A tyrosine, with a broad ring to lean against and a hydroxyl for hydrogen bonding, sits in a loop of our target, an alkyl hydroperoxide reductase subunit C/thiol-specific antioxidant domain-containing protein from Betaproteobacteria. Our 90-residue minibinder starts out touching this loop, neighboring loops and a helix rich in charged residues. All the structures and binding effects we discuss come from computer prediction, with no laboratory measurement behind them.

Target sequence: MKLKILLFLLLFSNFSFAYEFMPFEINTRNVIEKKYLNQPLIISFWSIDCPYCIDDLKKLGKALSKNKNVKLITVCVDGKESAKKAERILNLAHLPKHEQYQYAEVDEDKLRYSIDPTWYGELPRTYFYDKAHQVTPLSGKISNSFLDAWLNK

Starting binder: DDEEYRRYKRRDARQELRRVLEALERGPEVVLLGRGVRVLERLLERGYEQARRRGNERKARAYAEALEQVQNAESLDEIKRILRDVLSRV

In silico complex, binder last:
Amino acid sequence: MKLKILLFLLLFSNFSFAYEFMPFEINTRNVIEKKYLNQPLIISFWSIDCPYCIDDLKKLGKALSKNKNVKLITVCVDGKESAKKAERILNLAHLPKHEQYQYAEVDEDKLRYSIDPTWYGELPRTYFYDKAHQVTPLSGKISNSFLDAWLNK
Amino acid sequence: DDEEYRRYKRRDARQELRRVLEALERGPEVVLLGRGVRVLERLLERGYEQARRRGNERKARAYAEALEQVQNAESLDEIKRILRDVLSRV
């Protein structure tokens, strides 16, 4: 009886956590900005097929472990069919649980435009909000010098 | 916002394509994936339609050829070359 109970408990303890993505839609950027008003904020747009994005996510995870006043939002531009692979990539970047989003809009061109009319879908794409929410957009890999300078503002 | 997006869809395709090329040339470590390629495809389709409405078959053909080339492109360097070529022809 005790051995069967112990074996039964071990079977239940093997359950894994799964990350879920929140839907990113036309107004989601505005909702995020209002929610984190007066806080430094980073919004990172990435794809499972973007190696530079994965490098950036790893860099952000390391830097933000020492800068807990900065809010991180990640937005996977791939749809629900990619959610399991996207989840594994976020785990490999050592990002703690955070507000993670995935594209959920049928009209993706309208979504892109609503995010930023000057963004044409190039990745990586990162938006850096200081405490006053002055926004610095960046396309391409985040350099160490840029990230260090921004974090020490 | 809806009004601004509707105005955007009517903007001159040549100008928007130039802005895309400038954006792609700024960042050496970027990629343009399927969603970004679809933005480019829609701009080339707009250019085709705008040229057709003006009766300019030569420019319309340039846009259509560029659209086919973009759909088959396998690198960012190819996409940049296609954009430079079509912008010289329209």

Each design alters the parent sequence, meaning the best one so far. Substitutions are always in the binder.

## V20L

Would you expect V20L to loosen the binder's hold on the target? No, the predicted hold is far tighter. In the binder's second helix, valine and leucine both rest against that loop tyrosine, the target's Y120. Leucine reaches farther and probably covers the ring better. The binder's E16 also gains packing and a hydrogen bond with Y120, although a few contacts elsewhere lapse. V20L enters the parent sequence.

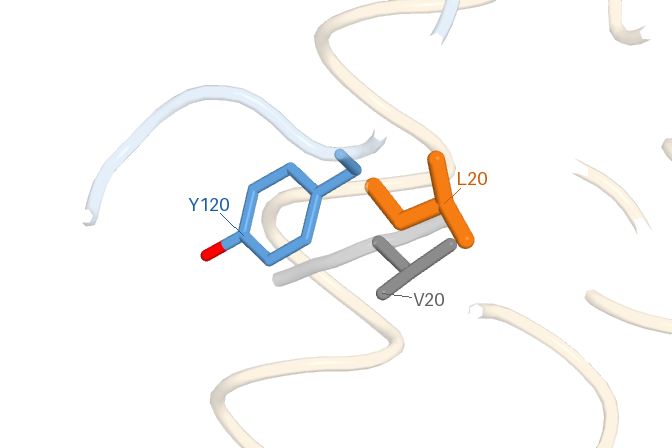
V20L beside target Y120, with the old side chain in gray, the new one in orange and target residues in blue. The close-ups each come from a single predicted structure, whose polar contacts are dashed; only those that persist from model to model count as bonds in the text.

## V30Y

Can you tell me whether V30Y weakens or strengthens the grip? It weakens the predicted grip greatly. This binder loop valine lies against the target's E122 and G140, and tyrosine keeps both while adding S139. Meanwhile, the binder's E16 loses Y120. The bulky ring may shift how the binder sits, so touching more residues locally need not help. We keep valine.

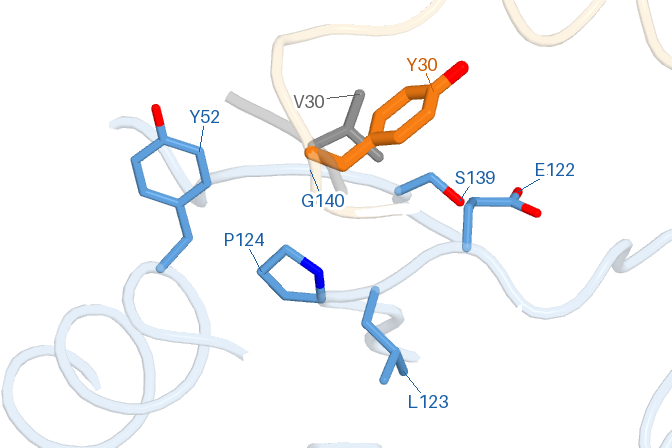
V30Y with target Y52, E122, L123, P124, S139 and G140.

## D2K

Could D2K boost affinity for the target? No, predicted binding stays about level. Near the start of the first helix, aspartate forms a salt bridge with the target's K110, whereas lysine finds no lasting partner. That bridge seems to be worth little, perhaps because water competes for charges at a chain end. The parent sequence stands.

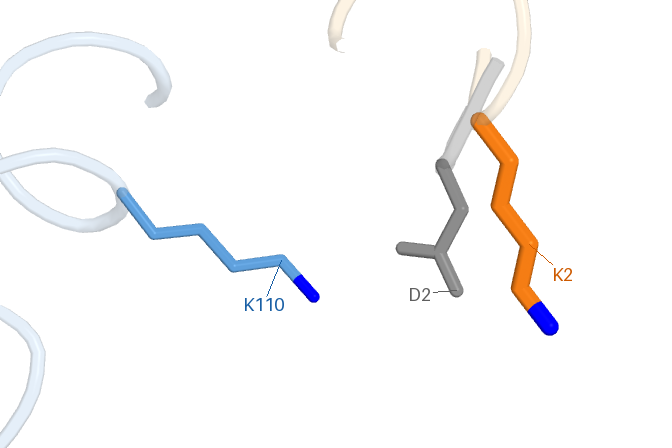
D2K and target K110.

## L43W

Would you expect L43W to loosen the hold? Yes, the modelled hold is much looser. From the third helix, leucine packs against the target's Y120. Tryptophan settles on nothing in the target, and the binder's E16 stops packing on Y120 too. The larger side chain probably cannot fit where leucine does, and we leave it behind.

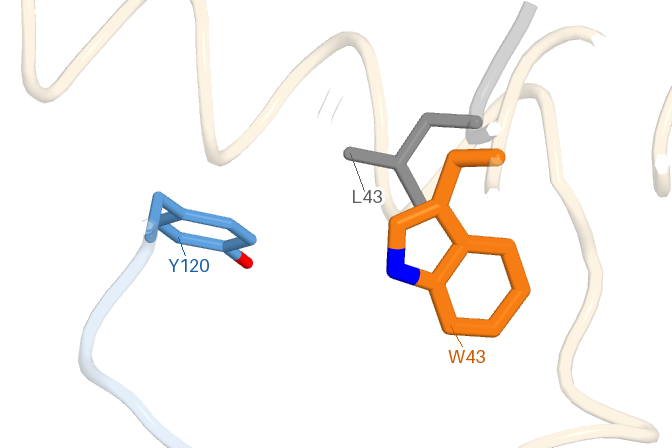
L43W and target Y120.

## Y5Q

Does Y5Q weaken or strengthen the grip? It weakens it, by prediction. This first-helix tyrosine lies across the target's D109, K110 and Y113. Glutamine still touches the latter pair and hydrogen-bonds to the K110 backbone, but loses D109. A flexible amide seems a poor replacement for a broad ring on this helical surface, so tyrosine stays.

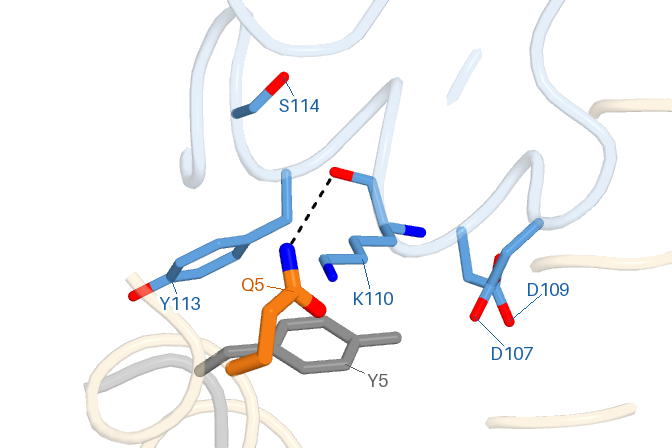
Y5Q with target D107, D109, K110, Y113 and S114.

## Y8S and L20F

Could Y8S and L20F together boost affinity? No, computed binding is about the same. In the first helix, Y8 hydrogen-bonds to the target's R112 and packs against Y113 and P117, while little serine retains only Y113. Phenylalanine at binder position 20 meets the target's Y120, as leucine did. Both substitutions might be harmless, or one might offset the other. Neither is carried forward.

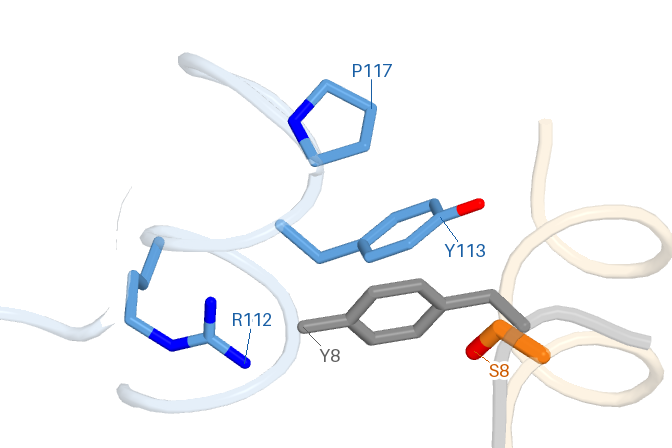
Y8S with target R112, Y113 and P117.

## E16D and R35P

Would you expect E16D with R35P to loosen the hold? No, the pair is predicted to tighten it. The shorter aspartate in the second helix preserves glutamate's hydrogen bond and packing with the target's Y120. In the third helix, proline gives up arginine's salt bridge to target E108 and its hydrogen bond to the V77 backbone, and only grazes E108.

Aspartate may hold its bond with less side-chain motion, or proline may steady the beginning of its helix. We cannot assign the credit, and both join the parent sequence.

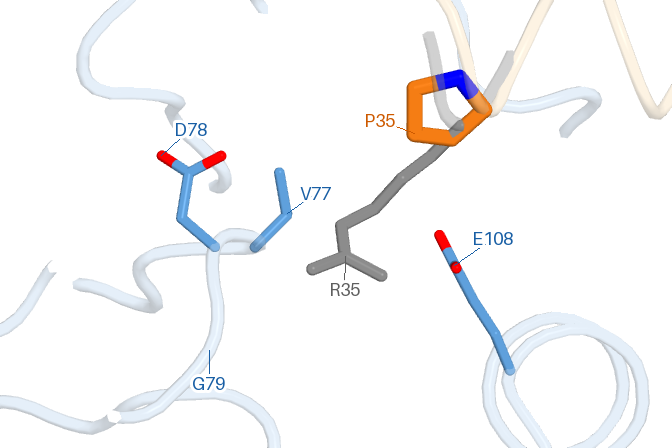
R35P with target V77, D78, G79 and E108.

## Y8Q

Which way does Y8Q move the grip? Toward weaker predicted binding. Glutamine packs against and hydrogen-bonds to the target's Y113, but loses tyrosine's bond to R112 and its contact with P117. Those losses may matter, yet serine shared them in a design that held level. Since that design also carried L20F and had an earlier parent sequence, the explanation remains tentative. We retain Y8.

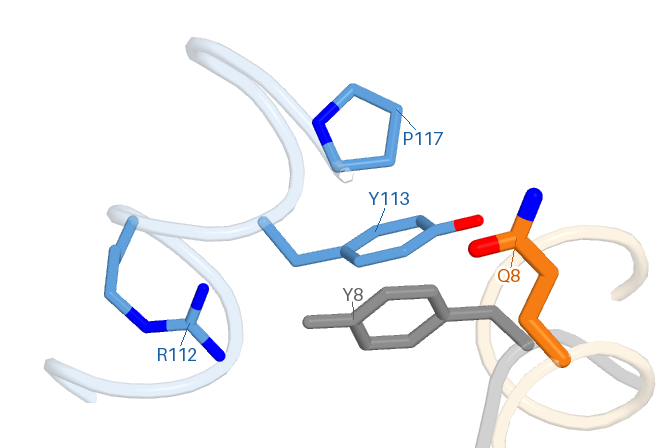
Y8Q with target R112, Y113 and P117.

## V39T

Could V39T boost affinity? Yes, the prediction is that it does. This third-helix valine packs against the target's R112 and Y120. Threonine has nearly the same shape and keeps both contacts, while its hydroxyl adds a hydrogen bond to R112. Contacts shift elsewhere too, but a polar partner for arginine at no cost in bulk is a plausible reason for the gain. T39 joins the parent sequence.

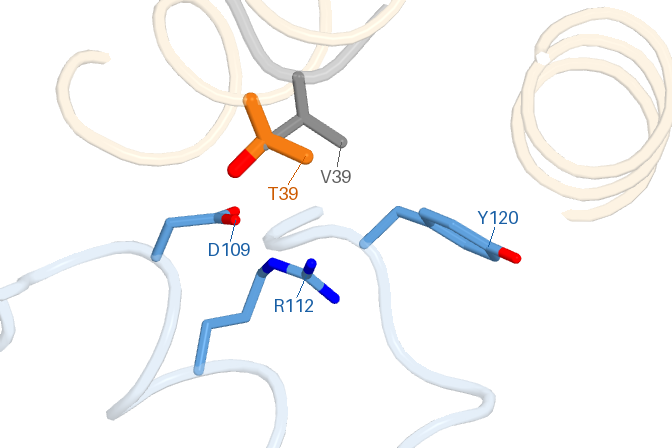
V39T with target D109, R112 and Y120.

## Y5G

Would you expect Y5G to loosen the hold? Yes, it loosens in the model. In this parent sequence, tyrosine hydrogen-bonds to the target's D109 as well as covering D109, K110 and Y113. Glycine merely brushes Y113, and the binder's nearby D2 and Y8 lose their bonds to the target. Glycine also tends to destabilize helices, but the glutamine result suggests that the ring itself matters. Tyrosine remains.

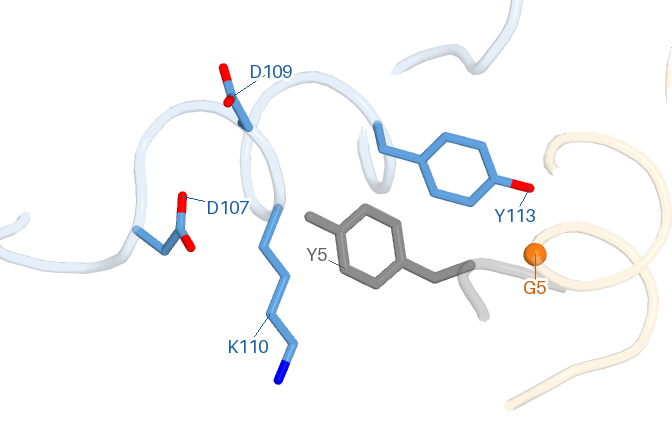
Y5G with target D107, D109, K110 and Y113.

## E29D

Is the grip weaker or stronger with E29D? Neither, as the predicted grip is essentially unchanged. In the binder's loop, both acids touch the target's Y52 and K141 and make a backbone-to-backbone hydrogen bond with K141. Glutamate's extra length appears unnecessary, though with nothing gained we keep it.

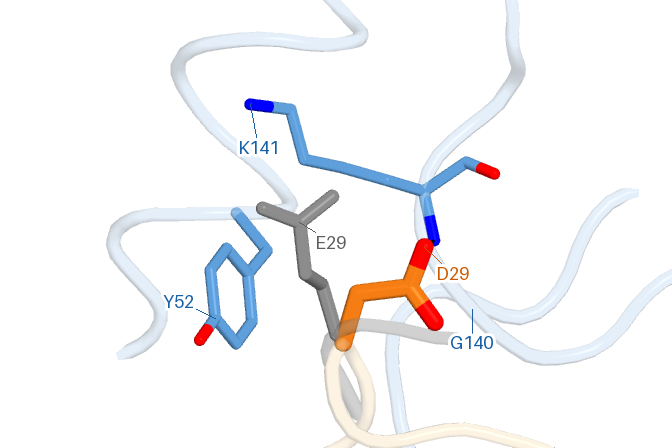
E29D with target Y52, G140 and K141.

## D16Q

Could D16Q boost affinity? No, it is expected to reduce binding. Glutamine still packs against the target's Y120 but loses the hydrogen bond, with no other contact changing. Both glutamate and aspartate have made that bond, which suggests that a carboxylate is the better partner for this tyrosine. D16 stays.

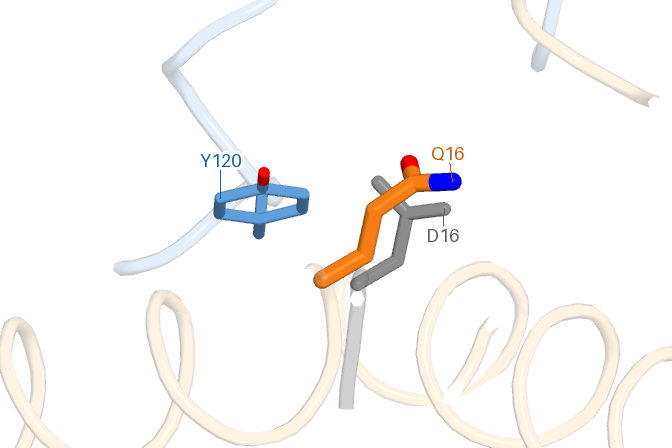
D16Q and target Y120.

## E29I

Would you expect E29I to loosen the hold? Yes, the computed hold loosens. Isoleucine keeps glutamate's contacts with the target's Y52 and K141, including the backbone bond, so the explanation may lie next door. The binder's P28 loses its own backbone bond to K141, and V30 moves from target G140 to S139. Perhaps the branched side chain distorts the loop. We do not adopt it.

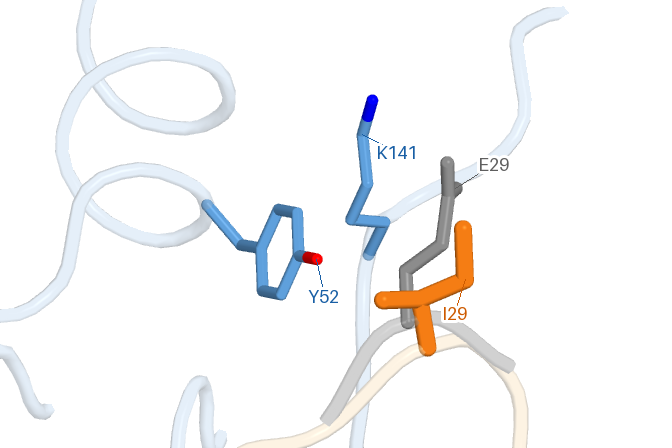
E29I with target Y52 and K141.

## E29G

Does E29G weaken or strengthen the grip? Neither, since predicted binding barely moves. Glycine gives up the packing against the target's Y52 and K141 but preserves the backbone bond to K141. Taken with aspartate and isoleucine, this suggests that the position needs little from its side chain, provided the loop can lie comfortably. The parent sequence is unchanged.

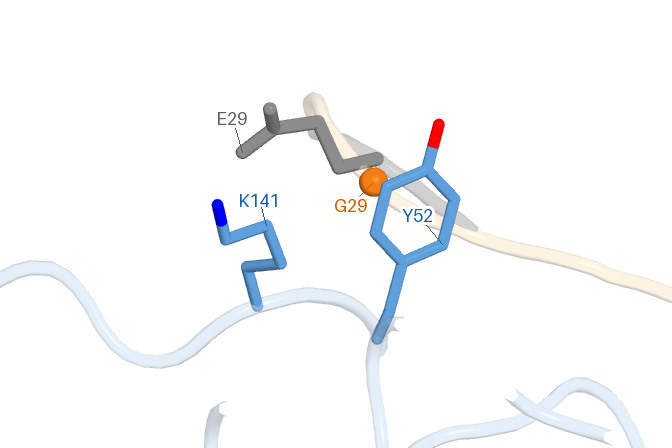
E29G with target Y52 and K141.

## D2F

Could D2F boost affinity? No, modelled binding remains roughly level. Phenylalanine loses aspartate's salt bridge and scarcely reaches the target's K110. As with lysine, the loss appears to cost little, and the ring finds no useful surface. We keep aspartate.

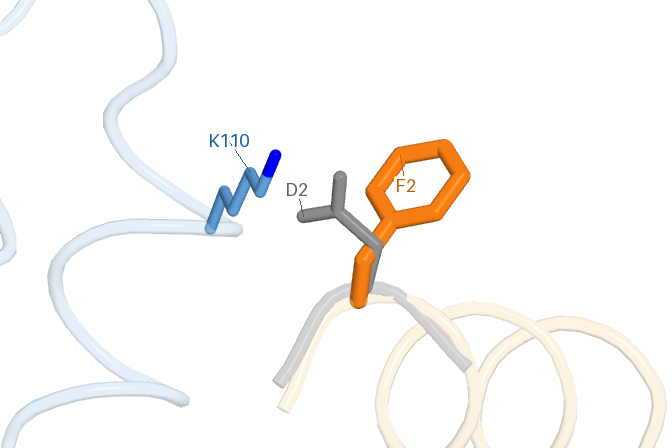
D2F and target K110.

## What the target asks of a binder

The best design carries E16D, V20L, R35P and V39T. It is predicted to bind far better than the starting binder, and its interface is modelled with confidence.

Final binder: DDEEYRRYKRRDARQDLRRLLEALERGPEVVLLGPGVRTLERLLERGYEQARRRGNERKARAYAEALEQVQNAESLDEIKRILRDVLSRV

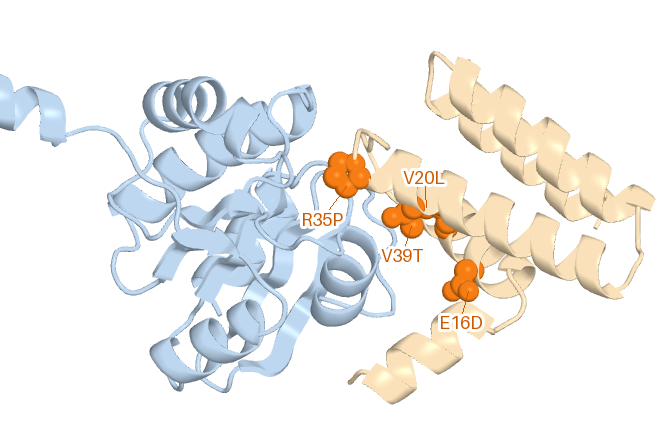
The final complex, with the target in pale blue, the binder in pale orange and side chains that differ from the start as orange spheres.

Above all, the predictions favor a close fit around the target's Y120. On the binder, that means leucines at 20 and 43 for packing, a carboxylate at 16 for hydrogen bonding, and threonine at 39, which also bonds to the target's R112. Along the target's helix from D109 to Y113, they favor tyrosine at binder position 5 and, less conclusively, at 8. Proline suits binder position 35, though its benefit is seen only together with E16D.

The binder's loop pairs its backbone with the target's K141 and L123, and does better with compact valine than with tyrosine at 30. Binder position 29 accepts either acid or glycine, and position 2 tolerates losing its salt bridge. The predictions argue against bulky aromatics at binder positions 30 and 43, isoleucine at 29, glutamine at 8 or 16, and removing the ring at 5.